# A nanobody against a Tlde1 domain-containing protein

The starting design is a 119-residue nanobody that lies across strands and a helix of its target, a Tlde1 domain-containing protein.

Target sequence: MYLCHSFLKNMDFLYEQRSGNFYLADIEDGRALVACGYSGKGQSRNNPVHQDRQALGPLPCGVWRIHPAITHKRLGPIAIPLTQTKGETFGRSAFYIHGDNSRGDYSASSGCIILPRDVRTFVSRSGIGTLTVVPG

Starting nanobody: QVQLQESGGGLVQPGGSLRLSCAASGFTFSDYFMSWVRQAPGEGREWVSTINLDGSSMYYADSVKGRFTIARDNVKNTLYLLMDSLKSDDTAVYYCARISLDYNPRIYWGQGTQVTVSS

Predicted structure:
């Protein structure tokens, strides 16, 4: 009985807006950073106070469902759709985890979370369906 | 079976240095992100540093940035943490951790090695 519970599901992903840190987290055992990314544009990038700013602020705080990865015409390979299940989106939409552009100048996000390909591959294969976003 | 065995801890004076090692067996070491995580007395586990598969990306907590260096040797299946300029706040048990992001995502922990920084 207790065995089935302990197999399963204390693992979530956690993203901190201010630091850009992306963790694999066990609710009971702590967390380990997997990578550092970014979210948002310009002076709104990684800025929790700006999370309500359309096309500029970081991906909003809350709990998010992670959907199967797609190849997106504009965002490229391994774009991972996100939908919020708890929190506030401030009327913003079209949220993903996706890859950086070739310029490496922090210009690939208008509110999506940017992560390296190896990390996005791991996220899509993990079976973890939940991402928690906090201000950091 | 996954085995992680840390070593290299000990008693050191403030400003001193230590090199921690983590010998890994029972899995293909180069297929996994590896981390160091520490636990001070009476506190929860605090992430210290992470290294990706081939060592091309290395991440550090702000509290250790510039003082600690993570490295891996994928031939010897060994993870390292070089700790310089040690402070009393670095006193903790240091755990090697394997981050599994496959169909059964987990953090696997070693037994830990004690680092004590005392004047």
């Amino acid at each position: 009985m207790y065995l089935c519970h302990s197999f399963l599901k204390n693992m979530d992903f956690l993203y901190e807006q201010r630091s850009g840190n992306f963790y694999l987290a066990d609710i009971e055992d702590g967390r380990a950073l997997v990578a550092c990314g970014y979210s948002g544009k310009g002076q709104s990038r990684n800025n929790p106070v700006h999370q309500d700013r359309q096309a500029l602020g970081p991906l909003p705080c809350g709990v998010w469902r992670i959907h199967p990865a797609i190849t997106h015409k504009r965002l490229g390979p391994i774009a991972i759709p996100l939908t919020q299940t708890k929190g506030e989106t401030f009327g913003r939409s079209a949220f993903y985890i996706h890859g950086d552009n070739s310029r490496g100048d922090y210009s690939a996000s208008s509110g999506c979370i940017i992560l390296p390909r190896d990390v996005r591959t791991f996220v899509s294969r993990s079976g973890i369906g939940t991402l928690t976003v906090v201000p950091g | 079976q996954v085995q992680l065995q840390e070593s290299g801890g000990g008693l050191v004076q403030p400003g001193g240095s230590l090199r921690l090692s983590c010998a890994a067996s029972g899995f293909t070491f180069s297929d996994y992100f590896m981390s160091w995580v520490r636990q001070a007395p009476g506190e929860g586990r605090e992430w210290v540093s992470t290294i990706n598969l081939d060592g091309s990306s290395m991440y550090y907590a702000d509290s250790v940035k510039g003082r600690f260096t993570i490295a891996r040797d994928n031939v010897k299946n060994t993870l390292y943490l070089l700790m310089d300029s040690l402070k009393s706040d670095d006193t903790a048990v240091y755990y090697c951790a394997r981050i599994s992001l496959d169909y059964n995502p987990r953090i696997y922990w070693g037994q830990g090695t004690q680092v004590t920084v005392s004047s």

The nanobody's framework residue Trp47, with Thr50 and Tyr59 of CDR2, covers the strand around target Leu33. Phe33 of CDR1 and Leu53 of CDR2 reach Phe122 on the target helix. From CDR3, Ile99, Leu101, Pro105 and Ile107 spread over a largely nonpolar surface that includes target Met11, Leu24, Val34 and Ile128.

All structures and shifts in binding described here are computed, and none has been checked by experiment. Residues are numbered sequentially along each chain, not by an antibody scheme. Each candidate is compared with the parent sequence, the best design up to that point.

## Tyr59→Glu/Leu101→Phe

This candidate ranks far worse. In the parent, Tyr59 lies against target Leu33, Ala35 and Cys36, while Leu101 meets target Phe13, Leu24, Val34 and Phe122. The candidate has no reliable pose, and this pairing alone cannot apportion the loss.

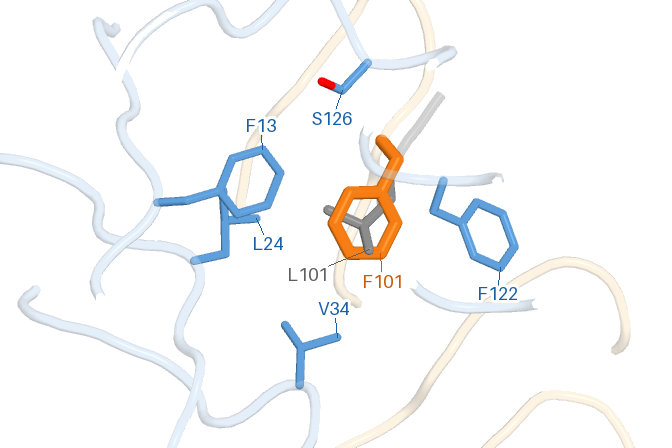
Leu101→Phe is shown with the old side chain gray, the new one orange, and target Phe13, Leu24, Val34, Phe122 and Ser126 blue. Only one of the repeated predictions is pictured each time, with dashes for its possible hydrogen bonds; the text goes by what most predictions agree on, which may be fewer bonds.

## Leu101→Phe

With Leu101→Phe alone, predicted affinity falls. The ring keeps leucine's partners, and its backbone gains a hydrogen bond to the backbone of target Ser126. The contacts do not explain the decline, although a rigid ring may fit this patch less comfortably.

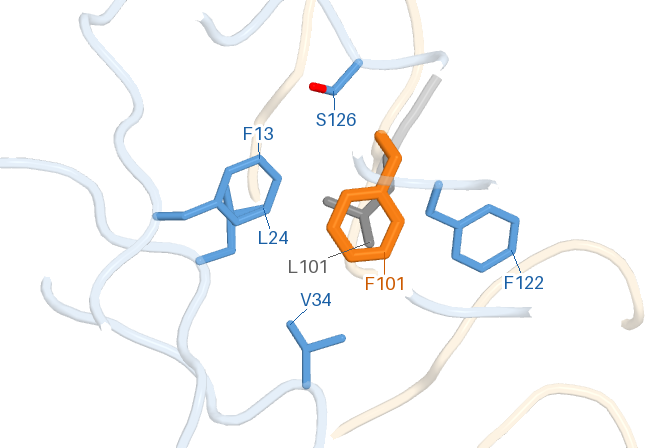
Leu101→Phe appears among target Phe13, Leu24, Val34, Phe122 and Ser126.

## Asp102→Tyr/Arg106→Trp

Computed binding goes down sharply with this pair. The parent's Asp102 only grazes target Arg125 and Ser126, as Arg106 does target Met11 and Leu24. Replacing both charges with bulky aromatics leaves the docking uncertain, perhaps by disturbing CDR3.

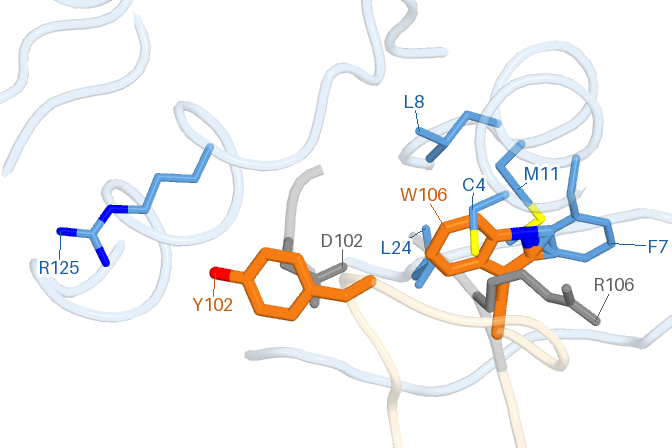
Asp102→Tyr/Arg106→Trp is drawn with target residues including Phe7, Met11, Leu24 and Arg125.

## Tyr59→Glu/Pro105→Gln

Together these changes rank far below the parent. Polar side chains replace both the tyrosine on the target strand and the proline resting against target Ser126 and Ile128. No dependable pose emerges, and either change could be responsible.

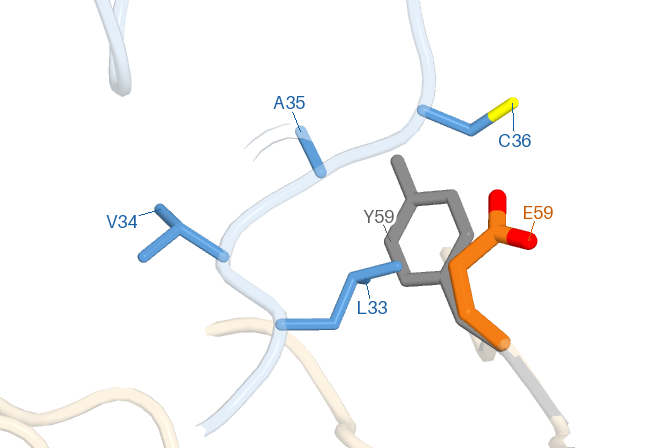
Tyr59→Glu is overlaid on the parent's pose beside target Leu33, Val34, Ala35 and Cys36.

## Pro105→Arg

Predicted affinity falls steeply with Pro105→Arg. Proline offers target Ile128 a compact nonpolar ring and also restricts the CDR3 backbone. Long, charged arginine does neither, which may be why the nanobody cannot be placed with confidence.

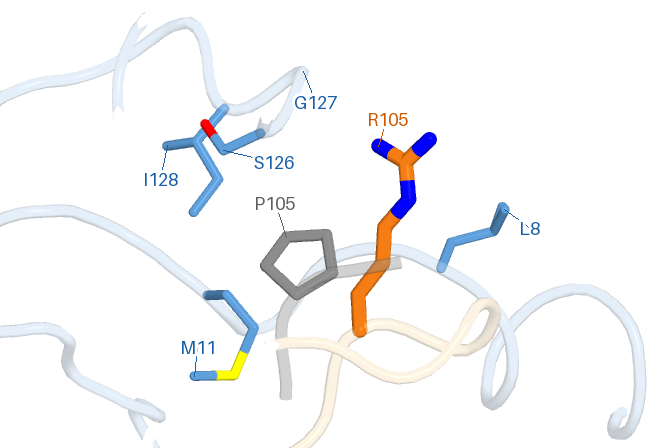
Pro105→Arg is superimposed on the parent's pose near target Met11, Ser126 and Ile128.

## Asn104→Ile

The Asn104→Ile candidate ranks worse. Asn104 has no lasting contact with the target, yet the pose becomes doubtful without it. Lost contacts cannot account for this, so an effect on loop shape is plausible.

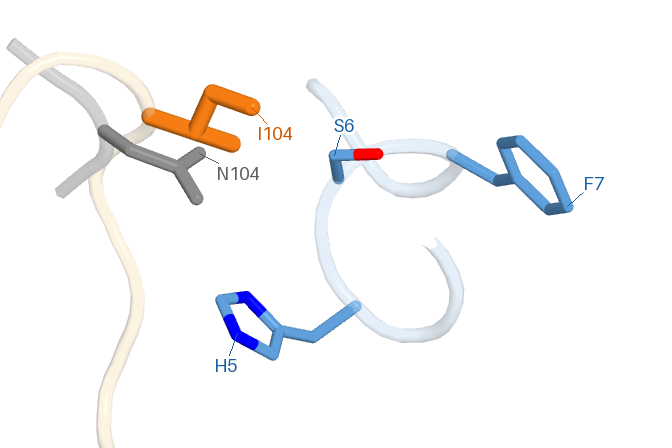
Asn104→Ile is shown with target His5, Ser6 and Phe7.

## Pro105→Val

Pro105→Val sends computed binding far down. Valine is nonpolar and close to proline in size, but it yields no trustworthy placement against target Ser126 and Ile128. Hydrophobicity alone appears insufficient here.

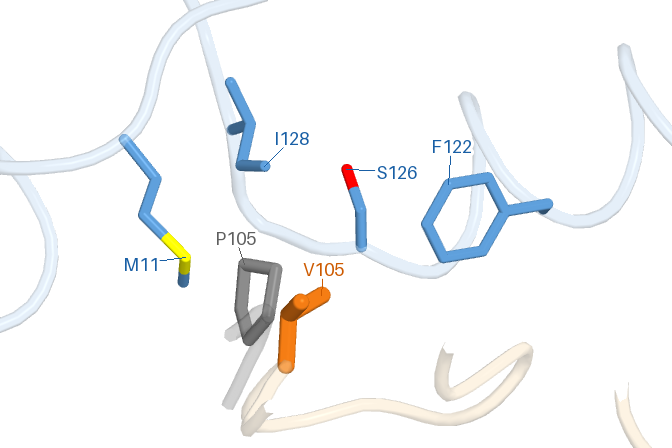
Pro105→Val appears with target Met11, Phe122, Ser126 and Ile128.

## Tyr59→Phe

A large fall in predicted affinity follows Tyr59→Phe. The ring that lay against target Leu33, Ala35 and Cys36 is retained, yet the pose is no longer secure. The hydroxyl seems to matter, although the parent's contacts show no hydrogen bond that would explain why.

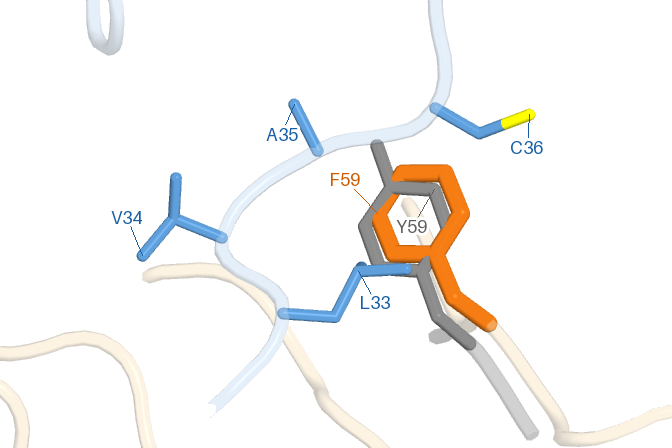
Tyr59→Phe is drawn beside target Leu33, Val34, Ala35 and Cys36.

## Thr50→Phe/Tyr59→Asn

This combination ranks much worse. The parent's Thr50 touches target Leu33 and hydrogen-bonds to its backbone. A phenylalanine side chain cannot make that bond, and asparagine lacks the broad face of Tyr59. With no convincing pose, the two effects remain inseparable.

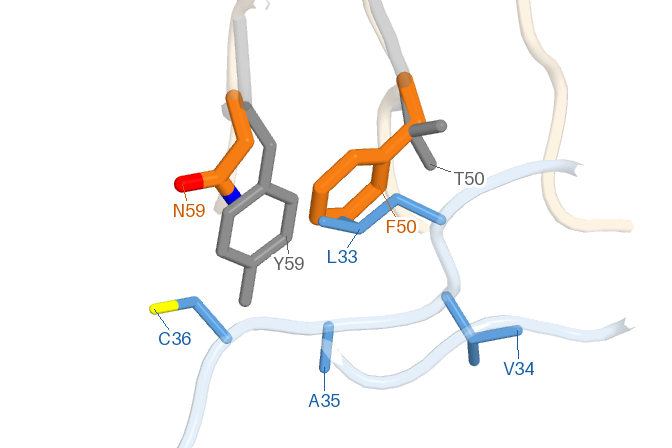
Thr50→Phe/Tyr59→Asn is laid onto the parent's pose along target Leu33 to Cys36.

## Pro105→Leu

Computed binding goes down heavily with Pro105→Leu. Leucine might seem a natural partner for target Ile128, but the complex is poorly defined. Alongside arginine and valine, it suggests that proline's shape or backbone constraint is what counts.

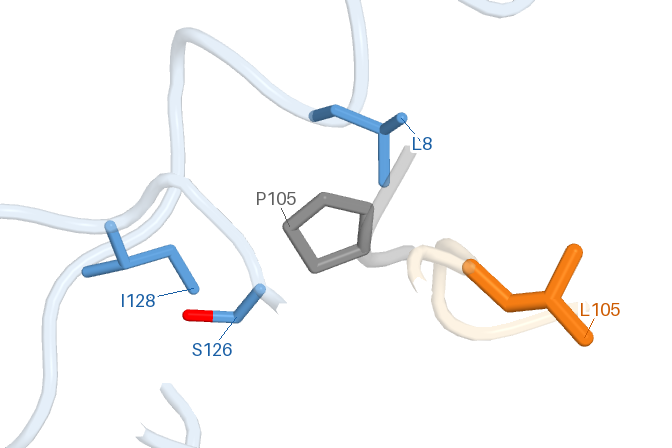
Pro105→Leu is shown near target Leu8, Ser126 and Ile128.

## Leu53→Ala/Leu101→Met

This candidate ranks better and becomes the parent sequence. Ala53 gives up leucine's contact with target Phe122. Met101 keeps target Val34 and Phe122 but leaves Phe13 and Leu24. Elsewhere, the nanobody's Pro105 gains target Phe122, its Phe33 loses that residue, and its Ile99 loses target Leu24.

Flexible methionine and small alanine may let the loops settle more easily around the helix, even with contacts shed. Neither change is tested alone, so the credit belongs to the pair.

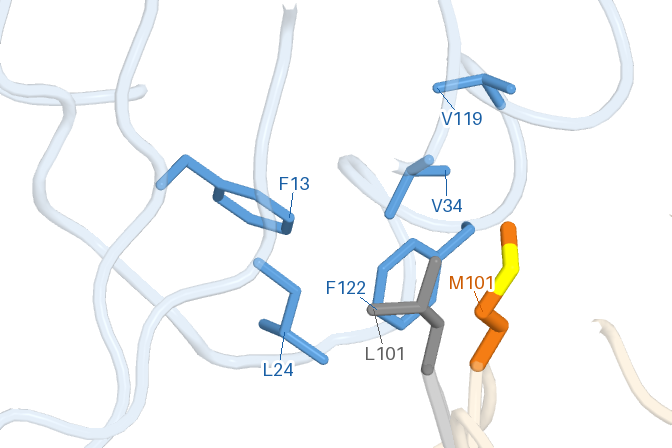
Leu101→Met appears among target Phe13, Leu24, Val34, Val119 and Phe122.

## Asp102→Met

Predicted affinity is essentially unchanged by Asp102→Met, and the change is not kept. Where aspartate skims the helix, methionine rests against target Phe122 and Arg125. Nanobody Phe33 regains target Phe122 as Pro105 loses it, and nanobody Tyr103 forms a backbone-to-backbone hydrogen bond with target Arg125. Gains and costs apparently cancel.

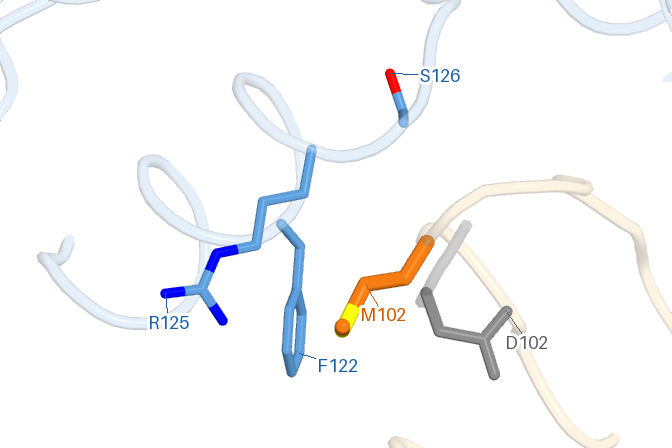
Asp102→Met is drawn with target Phe122, Arg125 and Ser126.

## Asp102→Lys

With Asp102→Lys, the design ranks far worse. Aspartate's light touch on target Phe122, Arg125 and Ser126 gives way to no persistent contact. Since neutral methionine is tolerated, repulsion from target Arg125 is a likelier cause than simple loss of the negative charge.

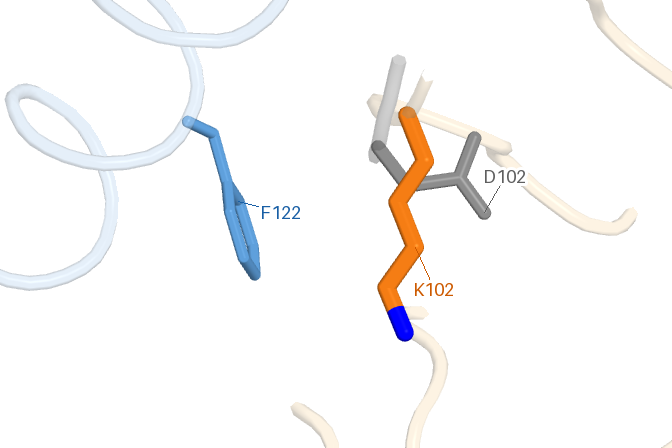
Asp102→Lys is shown with target Phe122.

## Tyr103→Asp

Computed binding goes up with Tyr103→Asp, which is carried forward. Tyr103 leans on target Arg125 and hydrogen-bonds through its backbone to target Lys9, whereas aspartate only brushes target Arg125 and Ser126. Attraction between the new carboxylate and the arginine, which needs no tight packing, may explain the gain.

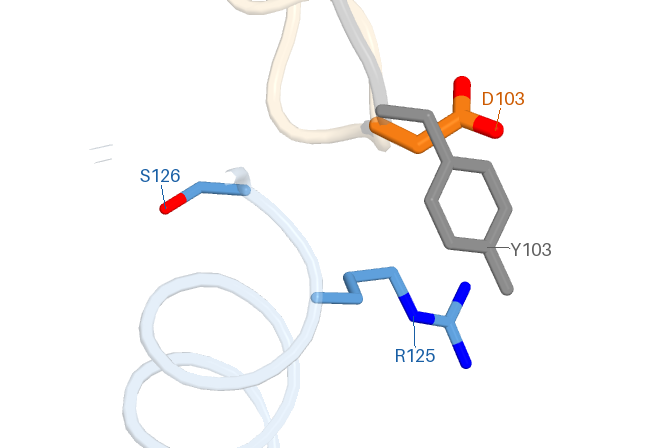
Tyr103→Asp appears beside target Arg125 and Ser126.

## Phe33→Tyr

Predicted affinity rises with Phe33→Tyr, and this change joins the parent sequence. Both rings sit against target Val34, so the contacts leave the gain unexplained. The hydroxyl may be better suited to the polar surroundings near target Asp118.

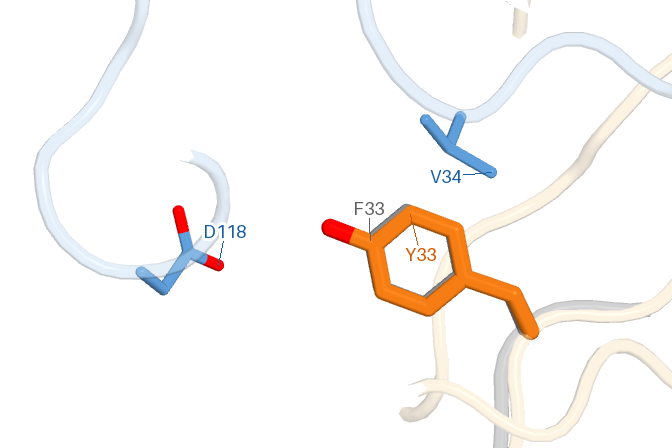
Phe33→Tyr is drawn with target Val34 and Asp118.

## Pro105→Ser

The Pro105→Ser candidate ranks far worse. In this parent, proline contacts target Leu24, Phe122, Ser126 and Ile128, while serine gives no reliable pose. Even a small replacement is costly, again pointing to the geometry of the proline ring.

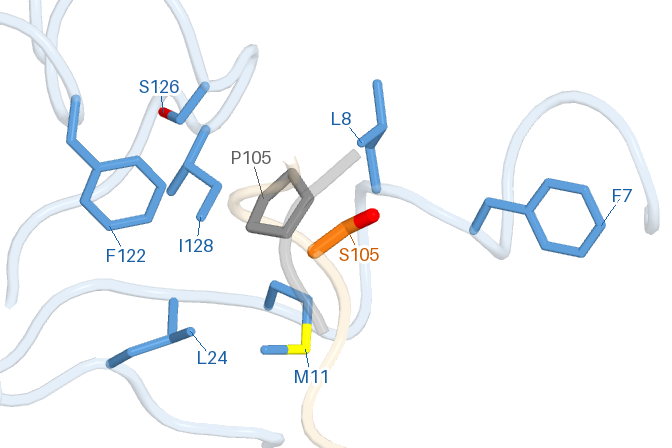
Pro105→Ser is overlaid on the parent's pose among target residues including Leu24, Phe122, Ser126 and Ile128.

## Asp102→Tyr

On its own, Asp102→Tyr makes predicted affinity fall sharply. Tyrosine finds no steady partner where aspartate grazed the helix. Nanobody Tyr59 gains target Ala35, but Met101 loses target Val34 and Pro105 loses target Leu24. The bulky ring may shift CDR3 in a way that flexible methionine avoids.

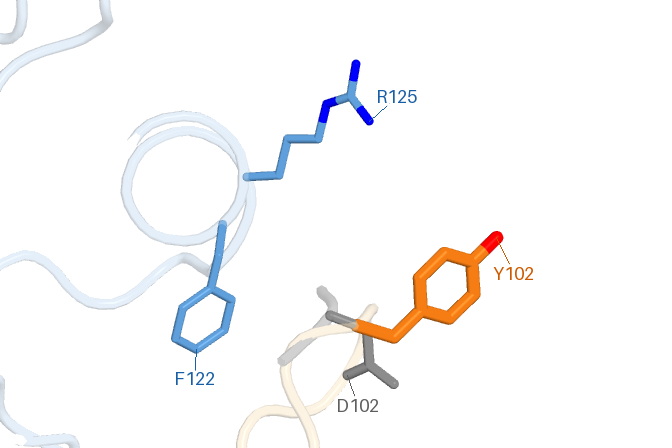
Asp102→Tyr is shown with target Phe122 and Arg125.

## Phe33→Tyr/Leu53→Ala/Leu101→Met/Tyr103→Asp

The best design carries these four changes. It ranks far better than the start, and its interface is predicted with confidence.

Final nanobody: QVQLQESGGGLVQPGGSLRLSCAASGFTFSDYYMSWVRQAPGEGREWVSTINADGSSMYYADSVKGRFTIARDNVKNTLYLLMDSLKSDDTAVYYCARISMDDNPRIYWGQGTQVTVSS

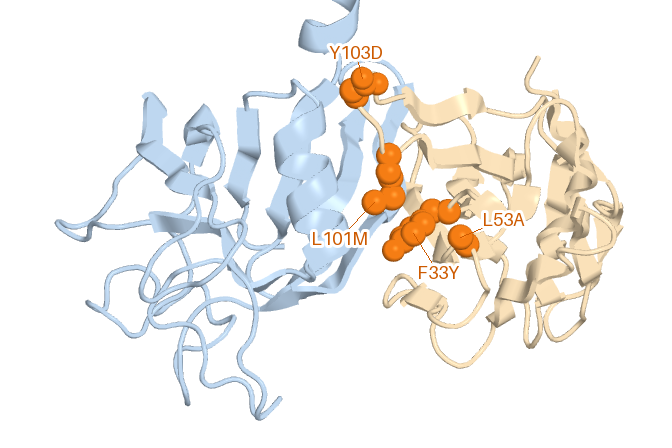
The whole final complex shows the target in pale blue and the nanobody in pale orange, with the changed side chains as orange spheres.

## What the target asks of a binder

Along the target strands, the predictions favor aromatic and aliphatic packing. Nanobody Trp47, Thr50 and Tyr59 gather around target Leu33, with threonine supplying a hydrogen bond to its backbone. Tyr33 and Ile99 cover target Val34, Ile107 meets target Met11, Leu24 and Arg31, and Trp109 lies against target Asp29 and Gly30. Tyrosine is preferred to phenylalanine at nanobody positions 33 and 59.

Toward the helix, the predictions favor proline at 105 and flexible methionine at 101, the latter paired with alanine at 53. Met101 bridges target Val34 and Phe122 while its backbone hydrogen-bonds to target Arg125, and aspartates at 102 and 103 suit that arginine's neighborhood. The changes to avoid are replacing Pro105 or Tyr59, putting phenylalanine at 101 or isoleucine at 104, and placing lysine or tyrosine at 102. On this surface, loop shape and charge appear to matter more to computed binding than added contacts do.